# Fitting a helical minibinder to NusB

A binder for this site on NusB, a transcription antitermination protein from Kordiimonadales, faces a mixed surface. Leucine and aromatic side chains on helices and loops lie among polar and charged ones. Covering the nonpolar groups sheds water favorably, but burying a polar group without a partner carries a cost.

The target sequence is: MAQKNKSGGARSAARLAAVQATYQLLMSEEPNAVLTIDEYKKHRLGKEIEGIEFAKADEKLFSDVVEGTWNRAEELNSLIGSSLKDGWSTDRLEKLIHAILLTGAYELSARPDVPTAVIITEYVDVTHAFCERQEASFVNGVLDKIGKTVRS

The starting design, an 87-residue helical minibinder, is: SEFKKAKKELKKIKKGLVKGYKKKRKYLKKNGGSKREFKSAEIKFLLHYAVADILEKGPEKQYEANKKFYESFIKRAKKLIKKLKAQ

Here is the predicted structure of the unmutated complex.
């Protein structure tokens, strides 16, 4: 999964769920982070889909990332926008890629206790699961620039 | 309607993802799949299932505002289902 073996299947599950919740918020006409977080904690952070068991997500990490990402979305979009090529806008990003970048940028900005390489690897891995190599390279480059900006 | 048709297709996609993932896990177990291979299949399943669920349960206004994302995701998910089952 991650390039470097890190503890916490529960933390990786929380990050994946946070991307999902942020994506849902981006798709919503009237987004509500508090209600979305509550829905996920009650119904979507569960360990079972159709009889298949999965690692239970770390609920505290999930809640912190989603709430923090959404509450700081304007700041995070500015960081992402500054890391794009001239003339690019975050509004033009595919919504799932946008959600990955927002949650990754939040963790880089707000969780200094987590190494930069761990954060980037986790969100690049999520990108690989959904997209082609091109998108994963793009996410890697943007998050690397943000990390250098906020963690110098 | 187009919306009702899209929801019906997304319900089928959710079922196909579950079946495909179960088949892929069975294959990897029998053939000594690596930890990386198991994790790759798991993340692909979880993310696609979650997106399918979000789109399937979303309101019509969400569909109308995001038709292109619905269309491209449906195509992508069908491709993944075929890949999971072909293994």
């Amino acid at each position: 999964m991650a390039q470097k073996n890190k503890s916490g299947g529960a933390r990786s599950a929380a990050r994946l769920a946070a991307v999902q919740a942020t994506y849902q918020l981006l798709m919503s006409e009237e987004p509500n982070a508090v209600l979305t977080i509550d829905e996920y904690k009650k119904h979507r952070l569960g360990k079972e889909i159709e009889g298949i068991e999965f690692a239970k997500a770390d609920e505290k990490l999930f809640s912190d990332v989603v709430e923090g990402t959404w509450n700081r979305a304007e700041e995070l979009n500015s960081l992402i926008g500054s890391s794009l090529k001239d003339g690019w806008s975050t509004d033009r990003l595919e919504k799932l890629i946008h959600a990955i970048l927002l949650t990754g940028a939040y963790e880089l900005s707000a969780r200094p206790d987590v190494p930069t390489a761990v954060i980037i690897t986790e969100y690049v891995d999520v990108t690989h699961a959904f997209c082609e190599r091109q998108e994963a390279s793009f996410v890697n480059g943007v998050l690397d620039k943000i990390g250098k900006t906020v963690r110098s | 309607s187009e919306f009702k048709k899209a929801k019906k297709e997304l319900k089928k996609i959710k079922k196909g993802l579950v079946k495909g993932y179960k088949k892929k896990r069975k294959y990897l177990k029998k053939n000594g799949g690596s930890k990386r291979e198991f994790k790759s299949a798991e993340i692909k399943f979880l993310l696609h299932y979650a997106v399918a669920d979000i789109l399937e349960k979303g309101p019509e206004k969400q569909y109308e505002a995001n038709k292109k994302f619905y269309e491209s995701f449906i195509k992508r998910a069908k491709k993944l289902i075929k890949k999971l089952k072909a293994q």

All structures here are computed, and every outcome is a prediction drawn from a modeled interface, not a measurement. Mutations are always in the binder, and each design is compared with the current lead, initially the starting design.

## K44→M/R76→T

Binder K44, in helix 2, rests against target A129. R76, in helix 3, lies against target F130 and hydrogen-bonds to its backbone. Due to these mutations, the predicted interaction is severely undermined.

M44 only grazes target A129, and T76 finds no lasting partner. Threonine is probably too short to replace arginine here, though either mutation could contribute to the loss.

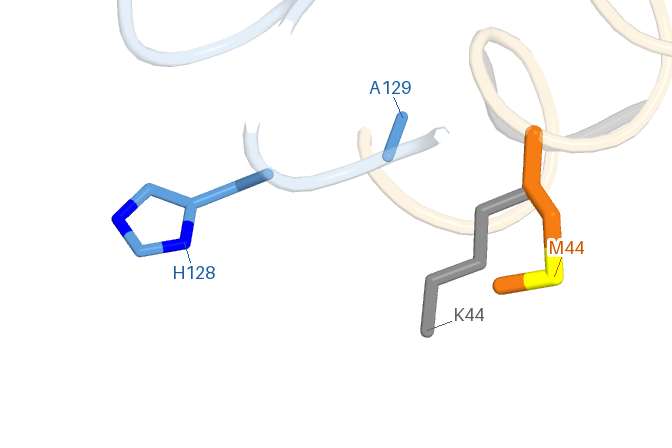
K44→M beside target H128 and A129, with the old side chain gray, the new one orange and target residues blue. Each close-up shows one of several predicted models, with close polar atoms joined by dashes; the description keeps to bonds found in a majority of the models.

## K22→R/V51→L

Binder K22, in helix 1, touches target I52 and hydrogen-bonds to the backbone of target E50. V51, in helix 2, meets target Y23. Carrying both mutations, the binder is expected to attach with about equal firmness, and the lead stands.

R22 preserves lysine's contacts, as suits another long, positive side chain. L51 reaches beyond target Y23 to L96 and F130, but this extra nonpolar contact brings no evident net gain.

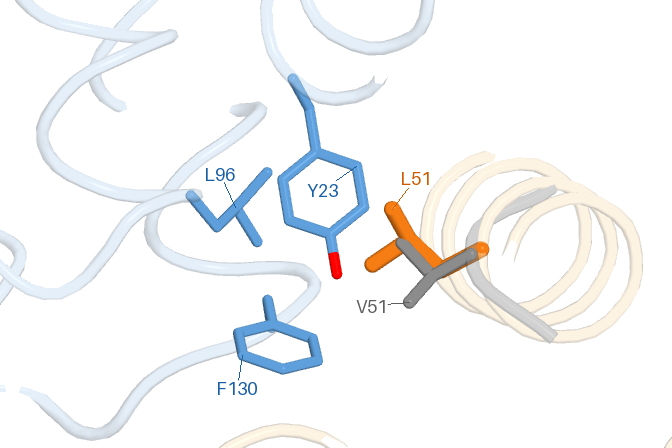
V51→L with target Y23, L96 and F130.

## K44→F/A50→L

Binder K44 contacts target A129, while A50, also in helix 2, sits against target Q20. These mutations, placed in the current lead, shift predicted binding very unfavorably.

F44 still meets target A129, but L50 lies against target R44 instead of Q20. The binder shifts, pulling its I43, L46 and L47 off target A129, L16 and L96, respectively. The added bulk may prevent helix 2 from seating closely.

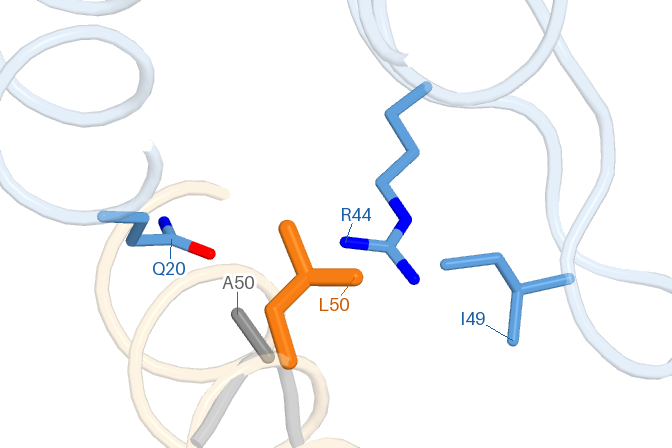
A50→L with target Q20, R44 and I49.

## F45→V/L55→F

In helix 2, binder F45 lies against target loop residues I49 and F54, while L55 brushes target Y23 and M27. Next to the current lead, this variant is predicted to bind worse.

F55 settles against target M27, but V45 leaves target I49 and scarcely reaches F54. Binder K22 loses its hydrogen bond, although V18, E42 and I43 gain contacts. Poorer coverage of the nonpolar loop plausibly outweighs those gains.

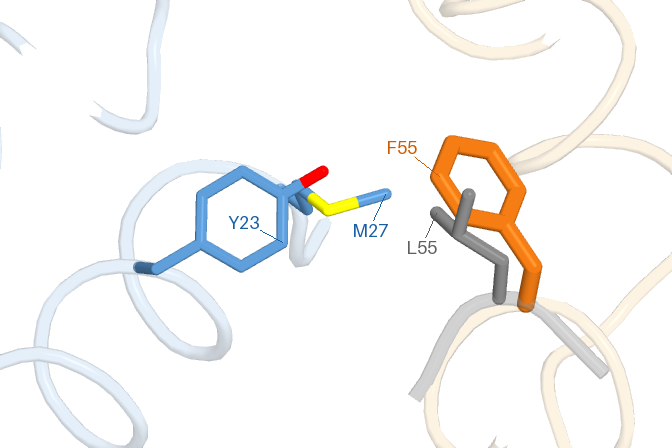
L55→F with target Y23 and M27.

## Y49→M/I54→H

Binder Y49 touches target I49, and binder I54 lies against target Y23 and Q24, both from helix 2. With these mutations, the modeled interaction is essentially undisturbed, and neither is kept.

H54 retains isoleucine's partners, adds target M27 and hydrogen-bonds to target Y23. M49 has no persistent contact, and binder N66 loses its hydrogen bond to target K95. The gains and losses may cancel.

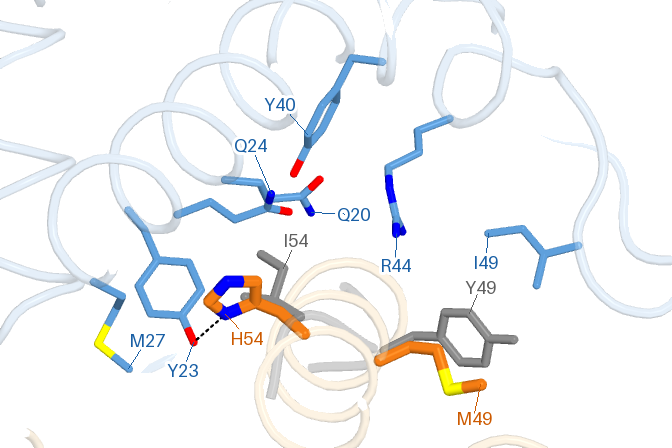
I54→H and Y49→M with target Q20, Y23, Q24, M27, Y40, R44 and I49.

## V18→N/Y21→K

From helix 1, binder V18 contacts target E50, and Y21 covers target I52 and F54. Carrying these mutations, the binder is predicted to attach far less firmly.

The model cannot place this design on the target with confidence, so its contacts are unknown. Putting polar and charged groups opposite a largely nonpolar loop may remove an anchor.

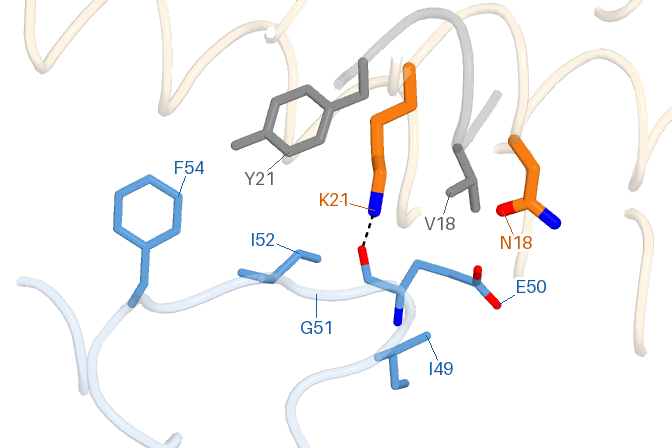
Y21→K and V18→N with target I49, E50, G51, I52 and F54.

## K39→E/R76→M

Binder K39, in helix 2, has no regular partner, whereas R76 touches target F130 and bonds to its backbone. Placed in the current lead, the pair shifts predicted binding sharply for the worse.

E39 only skims target K4. M76 stays against target F130 but cannot donate the hydrogen bond. Both replacements of R76 lose this bond, suggesting that it matters, although neither is tested alone.

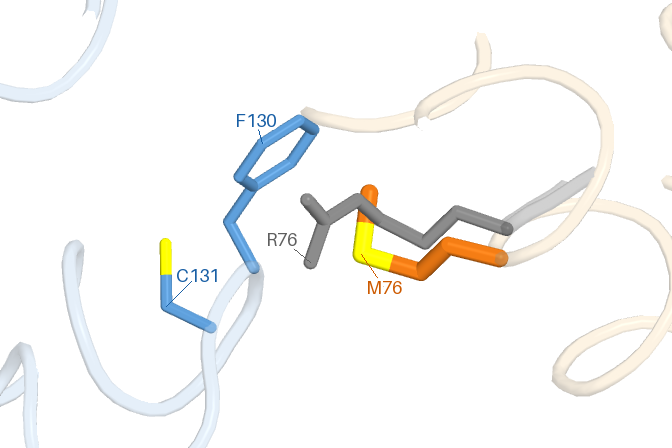
R76→M with target F130 and C131.

## L47→F/L55→T

Binder L47, in helix 2, nestles among target L16, L96 and F130, while L55 lightly contacts target Y23 and M27. Next to the current lead, this variant is expected to bind much worse.

F47 keeps target L96 and F130 but trades L16 for Q20 and Y23. T55 makes no lasting contact, and binder N66 loses its bond to target K95. The rigid ring may fit poorly where leucine sits, and threonine, which favors helices less, may add to the cost.

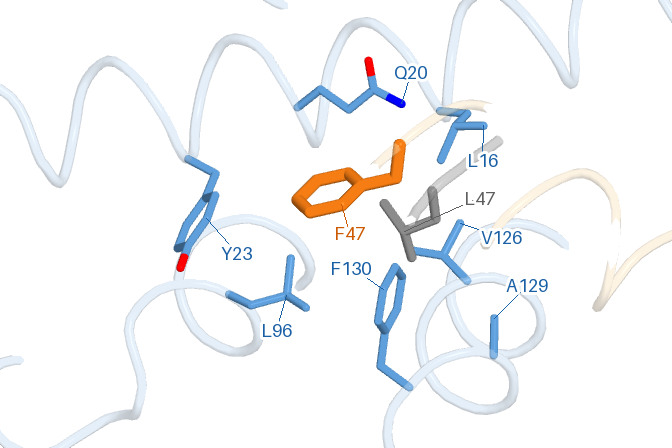
L47→F with target L16, Q20, Y23, L96, V126, A129 and F130.

## V51→L/F69→Y

Binder V51 touches target Y23, and F69, in helix 3, rests against target E94. Due to these mutations, the predicted interaction is reinforced, and this design becomes the current lead.

L51 again spans target Y23, L96 and F130. Y69 lies against target Y23 and E94 and hydrogen-bonds to both. Because V51→L gives no evident benefit alongside K22→R, the new hydroxyl is the likelier source of the gain, though the mutations may cooperate.

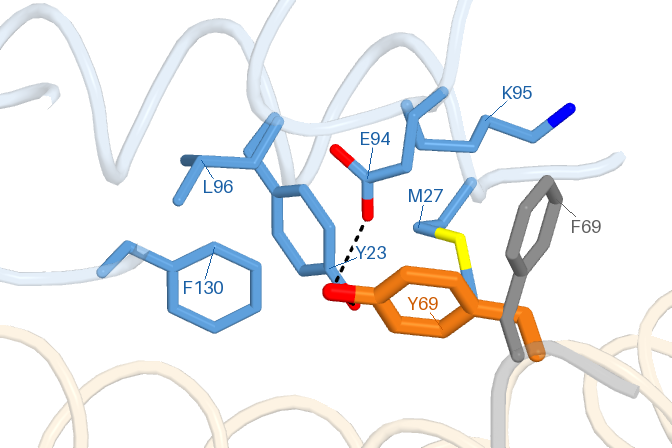
F69→Y with target Y23, M27, E94, K95, L96 and F130.

## I54→D/Q62→F

Binder I54 covers target Y23 and Q24, while Q62, in helix 3, meets target M27. Carrying these mutations, the binder is expected to attach much less firmly.

F62 keeps contact with target M27. D54 turns instead to a hydrogen bond with target Q20 and a salt bridge with target R44. The binder shifts, separating its L47 and L51 from target L96 and its A50 from target Q20. The new polar pairings apparently cannot repay the lost packing. Histidine, tolerated earlier at position 54, maintains the contacts that aspartate abandons.

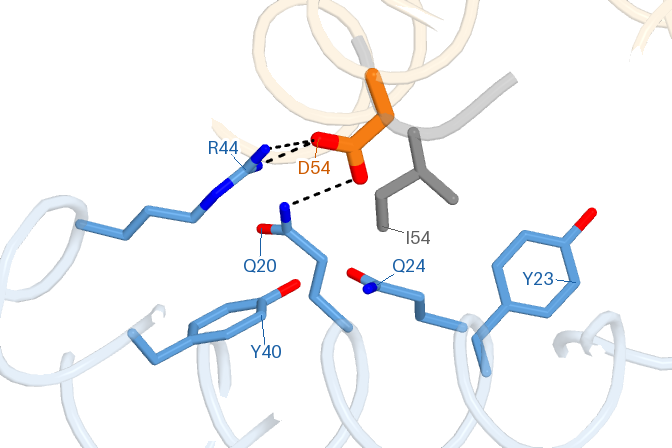
I54→D with target Q20, Y23, Q24, Y40 and R44.

## K35→E/Y69→E

Binder K35, in helix 2, has no stable target contact, while Y69 hydrogen-bonds to target Y23 and E94. Placed in the current lead, these mutations shift predicted binding favorably, and both are carried forward.

E69 keeps the bond to target Y23 and lies against target Y23, M27 and K95. Binder Y70 now meets target M27, and binder R76 gains a salt bridge with target E94. Glutamate may suit the nearby positive lysine while leaving target E94 free to pair with arginine. E35 remains without a partner, but a longer-range charge effect is possible.

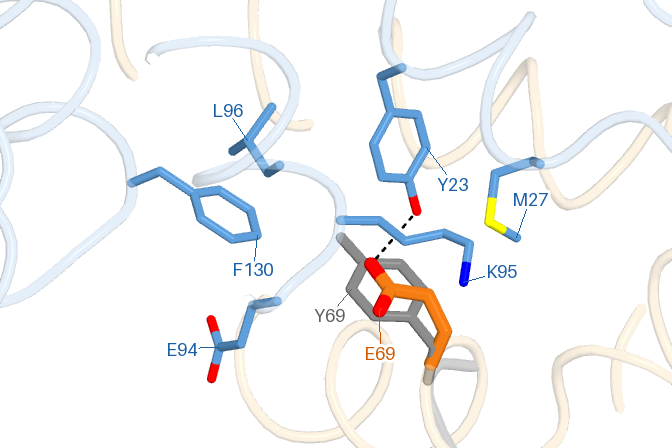
Y69→E with target Y23, M27, E94, K95, L96 and F130.

## Q62→N/A65→L

In helix 3, binder Q62 contacts target M27, and A65 just reaches target E29. Next to the current lead, this variant is predicted to bind about equally well, and it is set aside.

The shorter N62 only brushes target M27, S28 and E29, while L65 rests against E29. Binder N66 gains a hydrogen bond to the backbone of target M27, and I54 reaches target Q20, but binder K22 loses its backbone partner. These exchanges seem to balance.

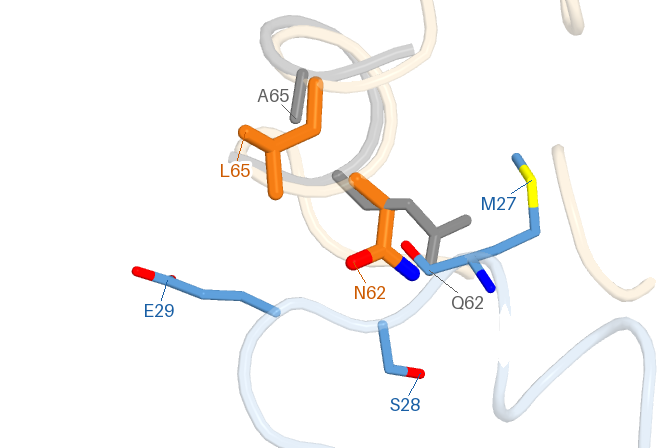
Q62→N and A65→L with target M27, S28 and E29.

## A50→R/Y70→R

Binder A50 sits against target Q20, and Y70, in helix 3, against target M27. Due to these mutations, the modeled interaction is greatly undermined.

R50 keeps target Q20 and hydrogen-bonds to the backbone of target R44, while the backbones of binder L46 and L47 bond to target Q20. However, R70 and binder Q62 leave target M27, and binder I54 leaves target Y23. As with leucine, a large residue at position 50 may disturb the fit, though losing Y70 could also be responsible.

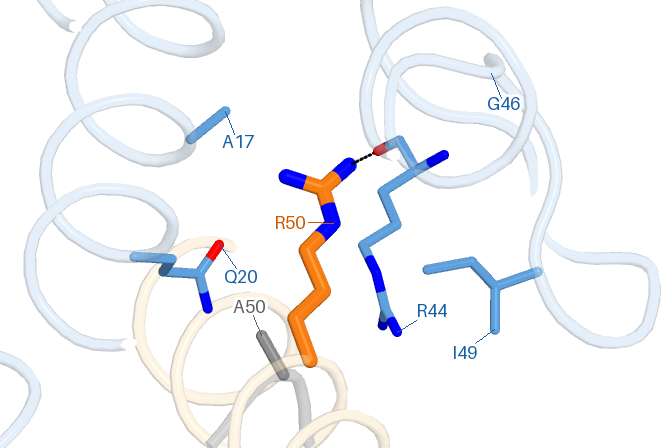
A50→R with target A17, Q20, R44, G46 and I49.

## H48→F/L55→Y

In helix 2 of the current lead, H48 touches target F130, and L55 now rests against target Y23. Carrying these mutations, the binder is predicted to attach less firmly.

F48 keeps target F130. Y55 contacts target Y23 and M27 and hydrogen-bonds to Y23, while binder K44 bonds to the backbone of target A129. Yet binder L51 loses target L96, and binder I54 and E69 lose their packing against target Y23. A ring at position 55 may crowd its neighbors.

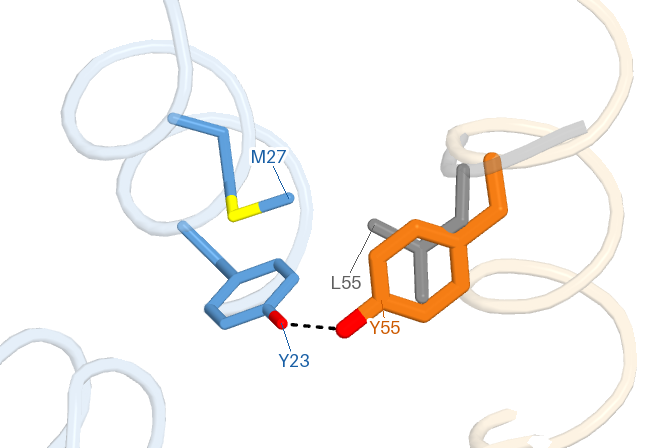
L55→Y with target Y23 and M27.

## L51→V/F73→L

Binder L51 spans target Y23, L96 and F130, and F73, in helix 3, meets target F130. Placed in the current lead, the pair leaves predicted binding roughly where it was, so neither is adopted.

V51 retreats to target Y23 alone, while L73 maintains contact with target F130. Both positions appear to tolerate a smaller nonpolar residue, consistent with position 69 supplying much of the earlier gain.

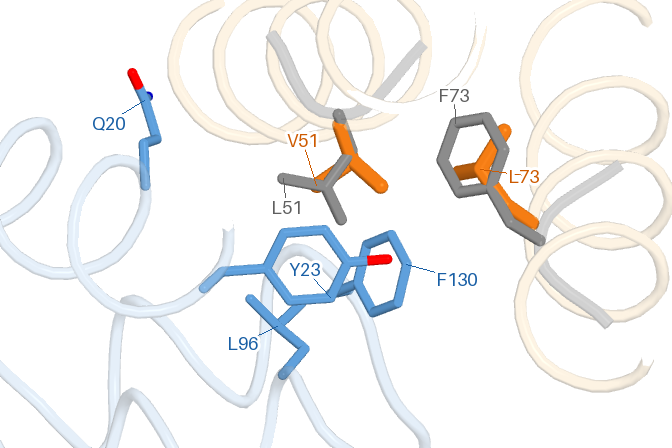
L51→V and F73→L with target Q20, Y23, L96 and F130.

## R25→M/L55→Q

Binder R25, in helix 1, grazes target I52, and L55 lies against target Y23. Next to the current lead, this variant is expected to bind about equally well, and the lead is unchanged.

M25 has no lasting contact. Q55 hydrogen-bonds to target Y23, and binder N66 bonds to the backbone of target M27. Flexible glutamine may offer reach that threonine lacks without the bulk of an aromatic ring.

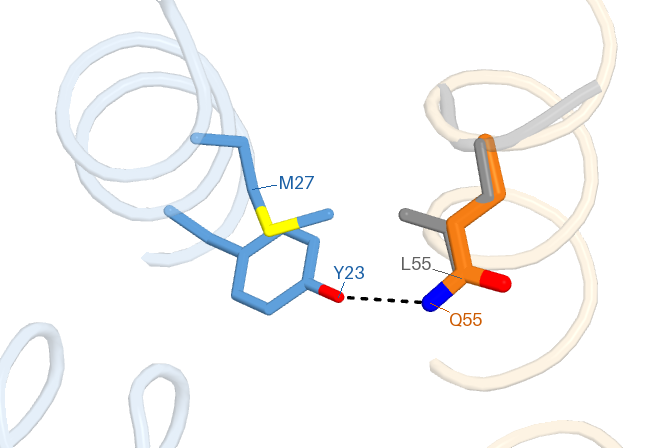
L55→Q with target Y23 and M27.

## What this target wants from a binder

The best design carries K35→E/V51→L/F69→E and is predicted to bind far better than the start, with a confidently modeled interface.

Its sequence is: SEFKKAKKELKKIKKGLVKGYKKKRKYLKKNGGSEREFKSAEIKFLLHYALADILEKGPEKQYEANKKEYESFIKRAKKLIKKLKAQ

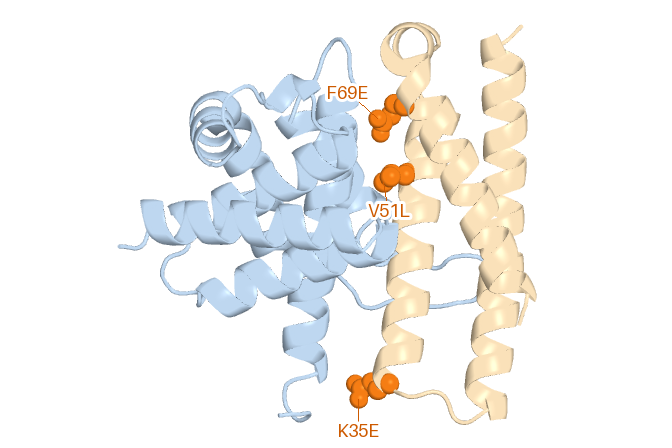
The final complex, with the target pale blue, the binder pale orange and side chains that differ from the start as orange spheres.

The predictions favor a closely seated helix 2, with binder L46 and L47 against target L16, L47 also meeting target L96 and F130, and a small alanine at position 50 opposite target Q20. Binder Y21 and F45 supply aromatic cover for the loop bearing target I49, I52 and F54. Binder positions 51 and 73 accept nonpolar residues of differing size, while position 54 needs to stay against target Y23 and Q24.

In helix 3, the predictions favor a hydrogen-bond partner for target Y23 at position 69, with glutamate in the best design. They also favor keeping binder R76, which engages both target E94 and the backbone of target F130.

Because mutations come in pairs, individual blame remains uncertain. Still, the predictions argue against enlarging binder positions 47 and 50, placing aromatic rings at 55, making both 18 and 21 polar, replacing K44 or R76, and gaining polar contacts at the expense of existing packing.